# Shaping a minibinder against a PNT domain

A phenylalanine stands on a loop of the target, an arthropod PNT domain-containing protein, and the side chains of a 76-residue minibinder gather around it. What does this surface ask of them? All structures and outcomes here come from computer prediction, and none has been checked by experiment.

Target sequence: MPAQVPPLTPGTNKKMTEALKASFASWEKEQIKLNIVKDPREWNETAVEHWLSWAIREFSLEGVKLQQFCMRGKDICAMGKEAFLARAPPFMGDILWEHLEILQKGVEYTDCYPP

Starting binder: PEEEEEEEEEDAEELKAILEILEEILSRRRRRRPGEEAAFRYLLREFEKLRRGGHSNRGVAFVIIVFIRIFFPDPE

That phenylalanine is the target's F91. The binder's third helix covers it and a hydrophobic patch around target L20, F59 and I95, bordered by acidic residues. The second helix meets the target loop bearing S60 and E62, and the first lies along target K15 and M16. Each trial makes swaps in the template, meaning the best design so far, and is judged against it.

## R58->Y and V66->A

What happens when the third helix takes R58->Y and V66->A? The design comes out far behind in the prediction. Binder R58 pairs with target E58 and hydrogen-bonds to S26, while binder V66 rests against target D94, I95 and E98. Losing both charge and hydrophobic bulk may be responsible, but the variant cannot be placed reliably, so its contacts are unknown.

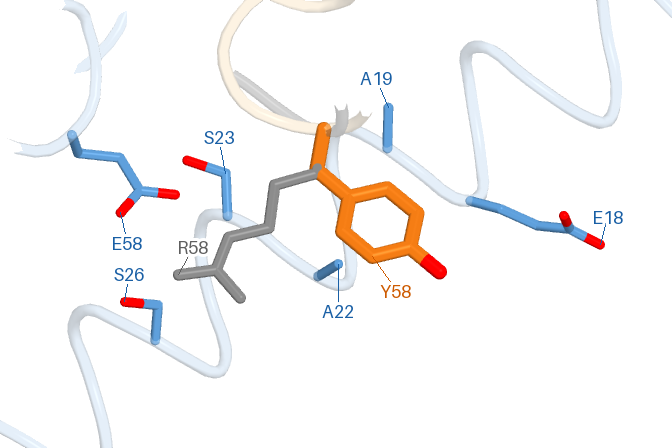
R58->Y, with the old side chain gray, the new one orange, and target residues including A19, A22, S26 and E58 blue. In every panel, a dashed line is a polar contact in that particular model; only those that persist from model to model count as bonds in the text.

## E46->H and F62->T

How does the binder respond to E46->H in the second helix and F62->T in the third? The predicted loss is large, and no dependable binding arrangement emerges. Binder F62 nestles among target L20, F24, F59, I95 and I102, a pocket that small, polar threonine probably cannot fill. The share owed to the other swap, near target E62, is unknown.

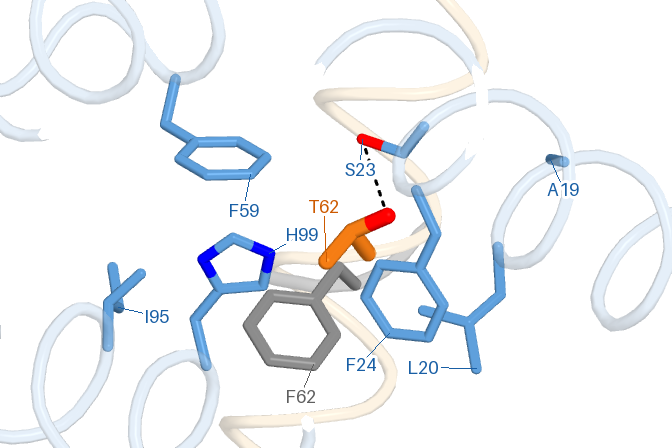
F62->T among target L20, F24, F59, I95 and H99.

## E46->R and F72->V

What about E46->R with the loop swap F72->V? The prediction is essentially level, and the template stays. Arginine replaces an acid close to target E62 and hydrogen-bonds to target S60. Valine only grazes target V5, where phenylalanine rested, and binder E14 loses its hydrogen bonds to target T9. These changes may cancel, or each may matter little.

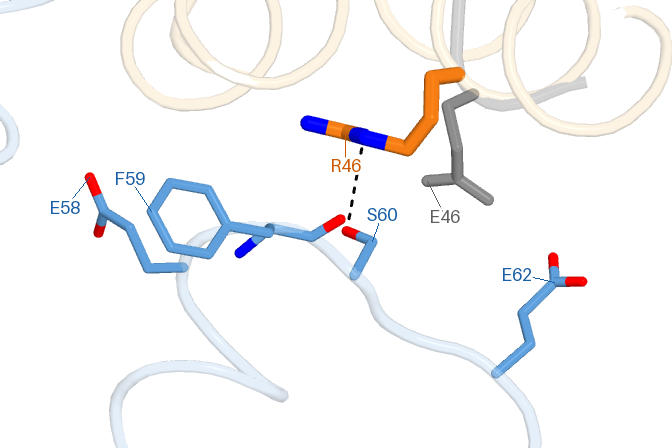
E46->R beside target E58, F59, S60 and E62.

## E14->I, I70->R and F72->L

Where do E14->I, I70->R and F72->L lead? The design outperforms the template in silico, and all three swaps carry forward. The binder shifts, and its first helix trades hydrogen bonds with target T9 and T12 for isoleucine packing against T12 and K15. On the third helix, R70 forms a salt bridge with target D94, plausibly a better partner for an acid than isoleucine. Binder L72 makes no lasting contact. No single swap can claim the gain.

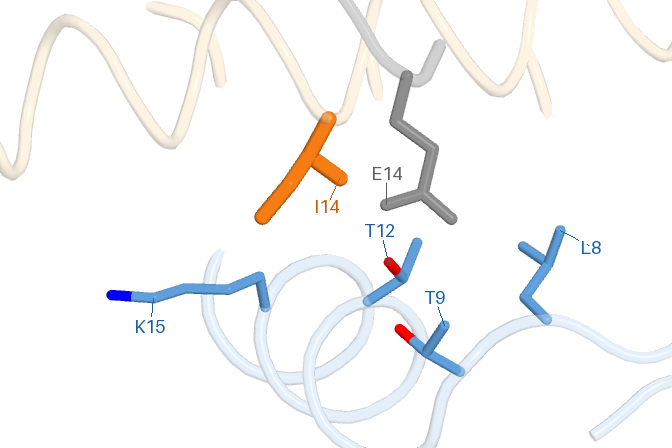
E14->I near target L8, T9, T12 and K15.

## E46->Y and V63->Y

What comes of two tyrosines, E46->Y and V63->Y? The predicted effect is strongly negative, with no trustworthy placement of the binder. In the template, E46 hydrogen-bonds to target S60, and V63 fits between target F59, F91 and I95. Tyrosine may be too large for the valine's niche, though either swap could contribute.

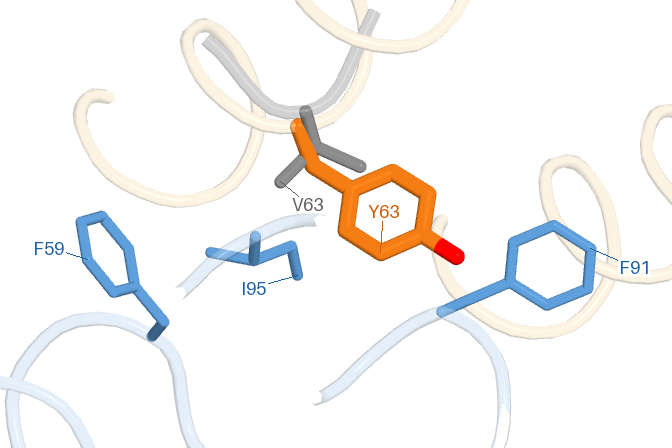
V63->Y with target F59, F91 and I95.

## Y42->W and K49->R

How does the second helix fare with Y42->W and K49->R? This design comes out ahead in the prediction and becomes the template. Tyrosine's hydrogen bonds to the backbone of target F59 and S60 go, but tryptophan keeps target F91 and M92, spreads onto S60, E62 and I95, and hydrogen-bonds to E62. Binder R49 hydrogen-bonds to target S60, which lysine only brushed. The broader ring, the longer reach or both may help.

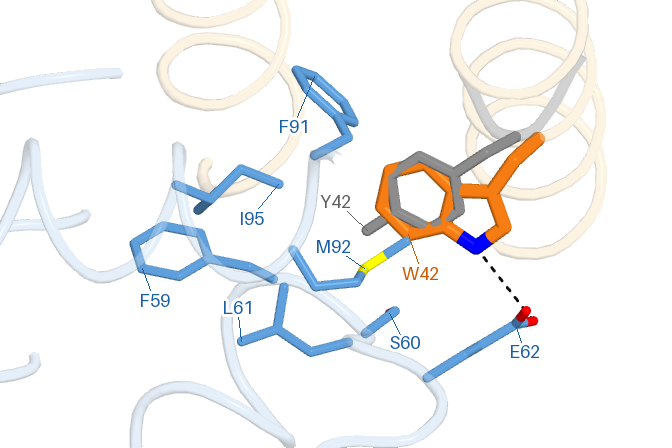
Y42->W against target S60, E62, F91, M92 and I95.

## E10->K and V66->I

What follows from E10->K in the first helix and V66->I in the third? A large predicted loss. Reversing the charge removes a salt bridge to target K15. Binder V66 touches target F91, D94, I95 and E98, whereas isoleucine retains only E98 as the binder shifts. Even one extra carbon may crowd this spot, although the charge reversal could also explain the result.

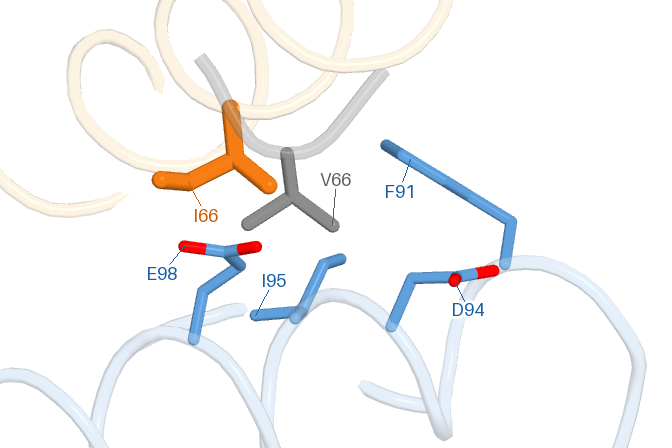
V66->I beside target F91, D94, I95 and E98.

## D11->Q and P75->M

What do D11->Q and P75->M bring? The predicted effect is positive, and both join the template. On the first helix, aspartate scarcely reaches target K15, while the longer, neutral glutamine lies against target A19. Binder position 75, in the tail, has no stable contact before or after, and binder E46 loses its hydrogen bond to target S60. Glutamine offers the more visible explanation, but it is not tested alone.

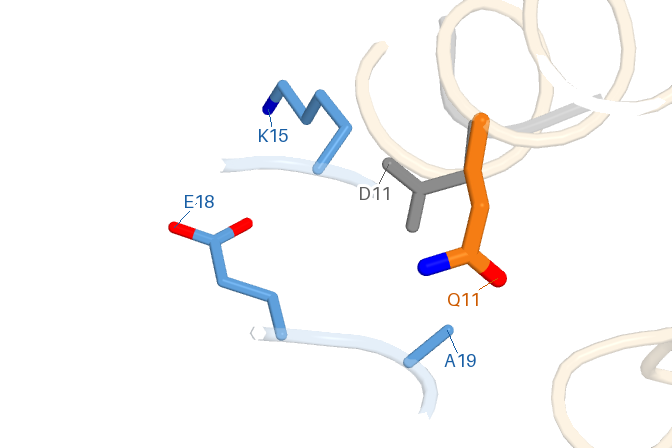
D11->Q near target K15, E18 and A19.

## A17->D and L22->A

How does the first helix take A17->D and L22->A? The design underperforms badly in silico. Neither position holds a target contact before or after, so direct contacts do not explain it. Elsewhere, binder Q11 leaves target A19 and binder W42 leaves target S60 and E62. Aspartate is a poor helix former, and leucine may support the binder's fold, so the damage could be indirect.

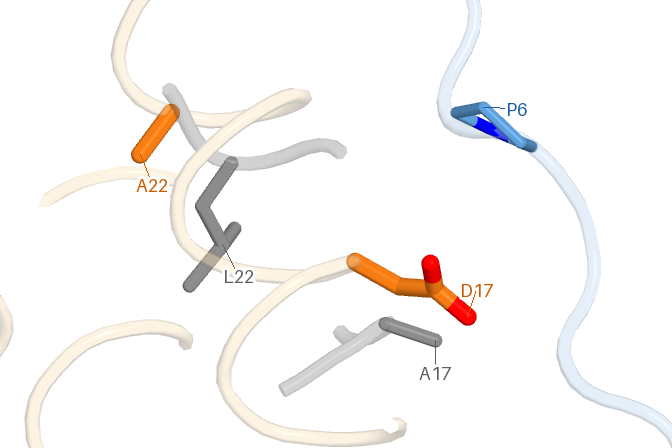
A17->D and L22->A with target P6.

## E10->R and A17->D

And if E10->R accompanies A17->D? The pair falls far behind in the prediction. Binder E10's salt bridge to target K15 disappears, as expected when a base replaces the acid, and neither new side chain settles on the target. Binder W42 also loses its packing with target E62.

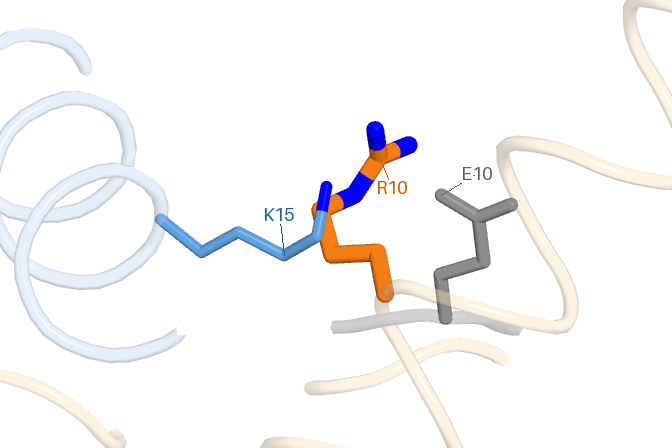
E10->R with target K15.

## H55->A and V63->S

What is the effect of the loop swap H55->A together with V63->S? It is negative in the prediction. Serine only skims target F59, F91 and I95, where valine packs, suggesting that a small polar group suits this greasy niche poorly. The binder shifts, its A55 comes just within reach of target S60, and its I14 leaves target T12 and K15.

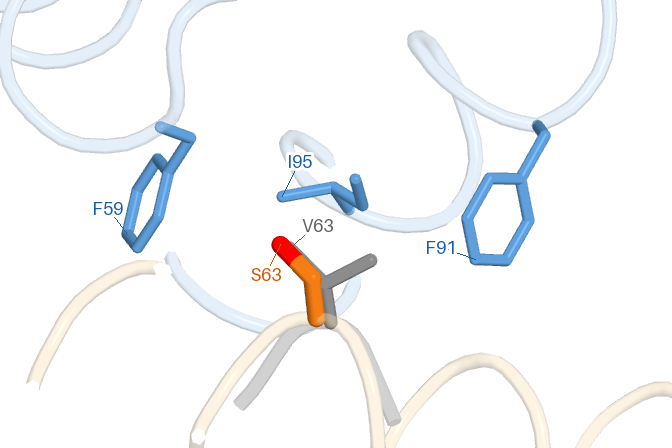
V63->S among target F59, F91 and I95.

## A17->D and H55->A

How do A17->D and H55->A behave together? They produce a large predicted loss. Neither original residue holds the target, but in the shifted complex binder D17 meets target K15 and binder A55 grazes target R57, E58 and S60. Meanwhile binder E10, Q11 and I14 lose target K15, A19 and T12 respectively. New contacts need not repay the ones they displace.

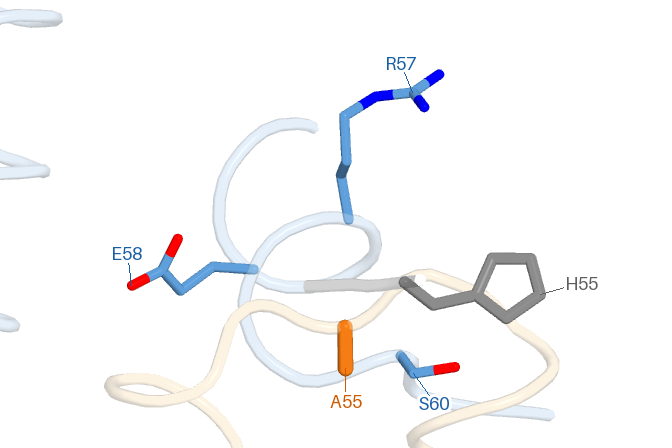
H55->A near target R57, E58 and S60, with the old binder overlaid on the new pose.

## L50->I and R58->Y

Where do L50->I, in the second helix, and R58->Y leave the design? Behind the template in the prediction. Tyrosine still lies on target A19 and A22 but lacks arginine's salt bridge to E58 and hydrogen bond to S26, which suggests that the charged tip matters. Binder position 50 also loses its faint touch on target S60, and the binder shifts.

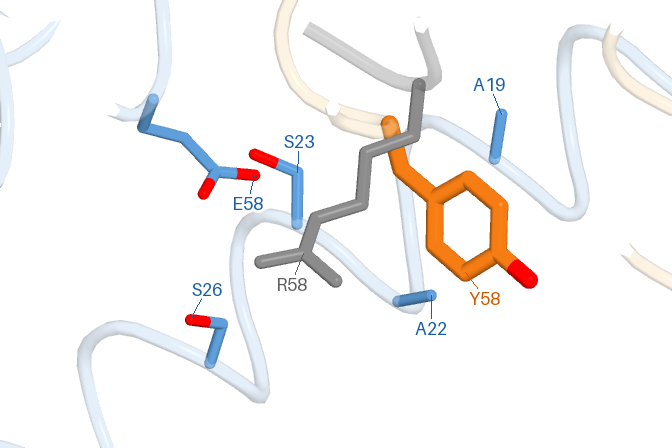
R58->Y beside target A19, A22, S23, S26 and E58.

## I18->L and H55->A

What happens with I18->L, in the first helix, and H55->A? The predicted effect is strongly negative. Isoleucine sits against target M16, whereas leucine only brushes M16 and A19, and binder A55 hardly reaches target S60. The binder moves, and its E10 loses the salt bridge to target K15. Side-chain shape may influence how this helix sits, but the loop swap could too.

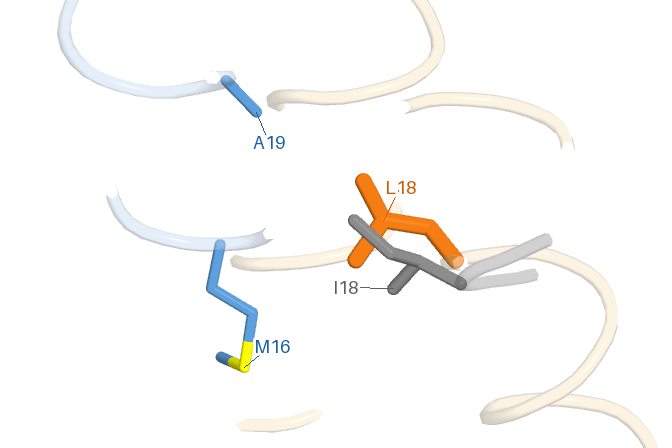
I18->L near target M16 and A19, with the old binder overlaid on the new pose.

## L15->A and A17->D

What of L15->A with A17->D? This design finishes far behind in silico. Binder L15's light touch on target M16 goes, D17 finds no steady partner, and binder W42 loses target E62 and F91 as the complex rearranges. Every trial containing A17->D shows a large predicted loss, which casts suspicion on it, although it never appears alone.

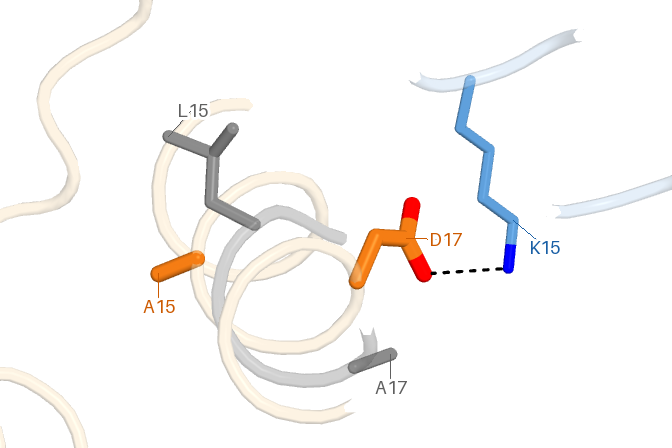
A17->D and L15->A near target K15, with the old binder overlaid on the new pose.

## I18->L, E46->Q and E76->Q

How do I18->L, E46->Q and E76->Q compare with the template? They underperform in silico. Here leucine keeps target M16, so losing that contact cannot explain both leucine results. Binder Q46 removes a like charge near target E62 but loosens its contact with S60, and position 76 in the binder's tail stays unengaged. Again, binder E10, Q11 and I14 lose target K15, A19 and T12.

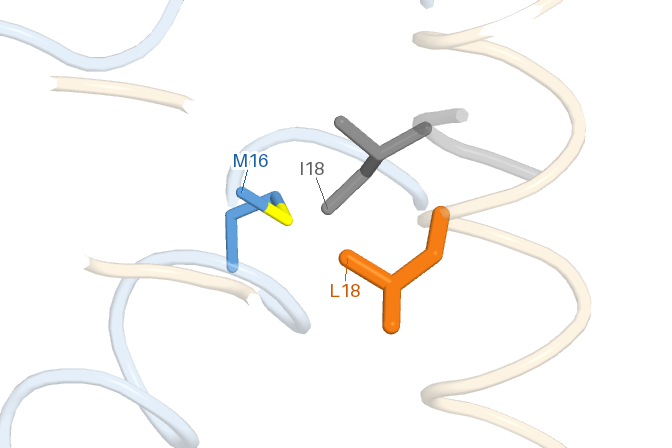
I18->L beside target M16, with the old binder overlaid on the new pose.

## I21->V, R33->S and V63->S

What results from I21->V, R33->S and V63->S? A predicted loss. On the first helix, V21 rests on target M16, whereas isoleucine grazed target V5 and P6. Binder S63 again scarcely meets the hydrophobic niche, and binder loop position 33 has no steady contact either way. Binder E13 takes over from E10 in pairing with target K15.

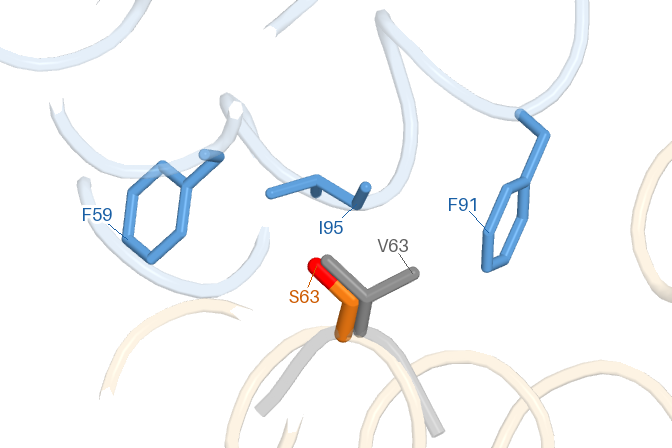
V63->S with target F59, F91 and I95.

## I21->V and V63->S

And I21->V with V63->S alone? The predicted loss is large. Binder V21 lies against target L8 and M16, while binder S63 gives up valine's close fit with target F59, F91 and I95. The previous trial differs only by R33->S, so that swap appears to soften the loss in this setting, though no direct contact explains why.

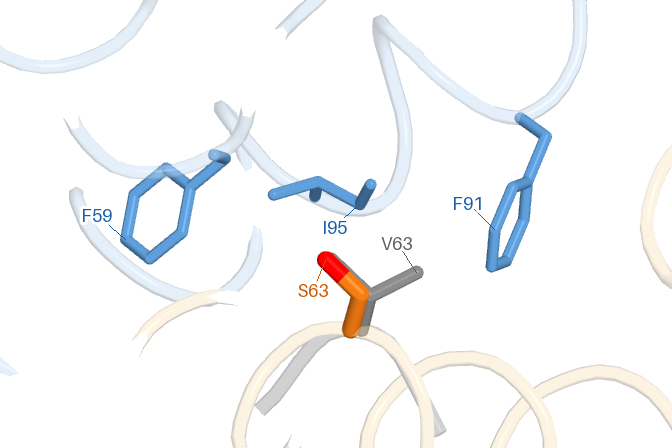
V63->S facing target F59, F91 and I95.

## What this target wants from a binder

The best design is the template from the eighth trial, far ahead of the start in the prediction. It carries D11->Q, E14->I, Y42->W, K49->R, I70->R, F72->L and P75->M.

Final binder: PEEEEEEEEEQAEILKAILEILEEILSRRRRRRPGEEAAFRWLLREFERLRRGGHSNRGVAFVIIVFIRRFLPDME

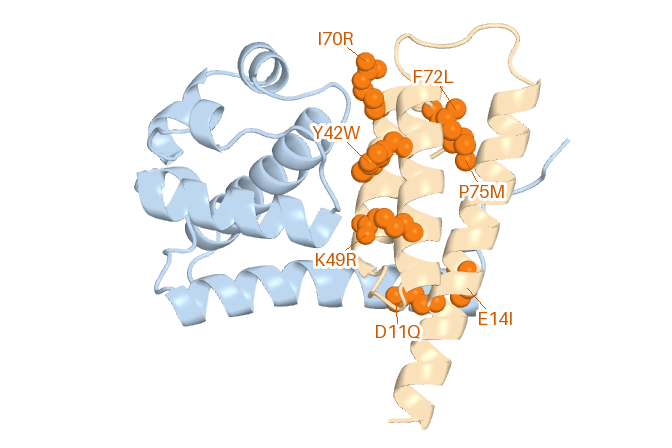
The whole final complex, with the target pale blue, the binder pale orange and side chains that differ from the start as orange spheres.

The predictions favor a closely fitted hydrophobic center on the binder's third helix: an aromatic ring at 62 in the pocket around target L20, F24 and F59, and compact valines at 63 and 66 against target F91 and I95. Binder F67, F71 and a broad tryptophan at 42 also surround target F91. At the acidic rim they favor arginines, with binder R45, R58, R69 and R70 pairing with target E62, E58, E98 and D94 respectively.

On the first helix, the favored arrangement has an acid at 10 for target K15, glutamine at 11 against target A19, and isoleucines at 14 and 18 over target T12 and M16.

Because swaps come in groups, the cautions are inferences. The predictions argue against aspartate at binder position 17, a positive charge at 10, leucine at 18, alanine at 55, tyrosine at 58, a small polar residue at 62, and either larger or smaller replacements for the valines at 63 and 66.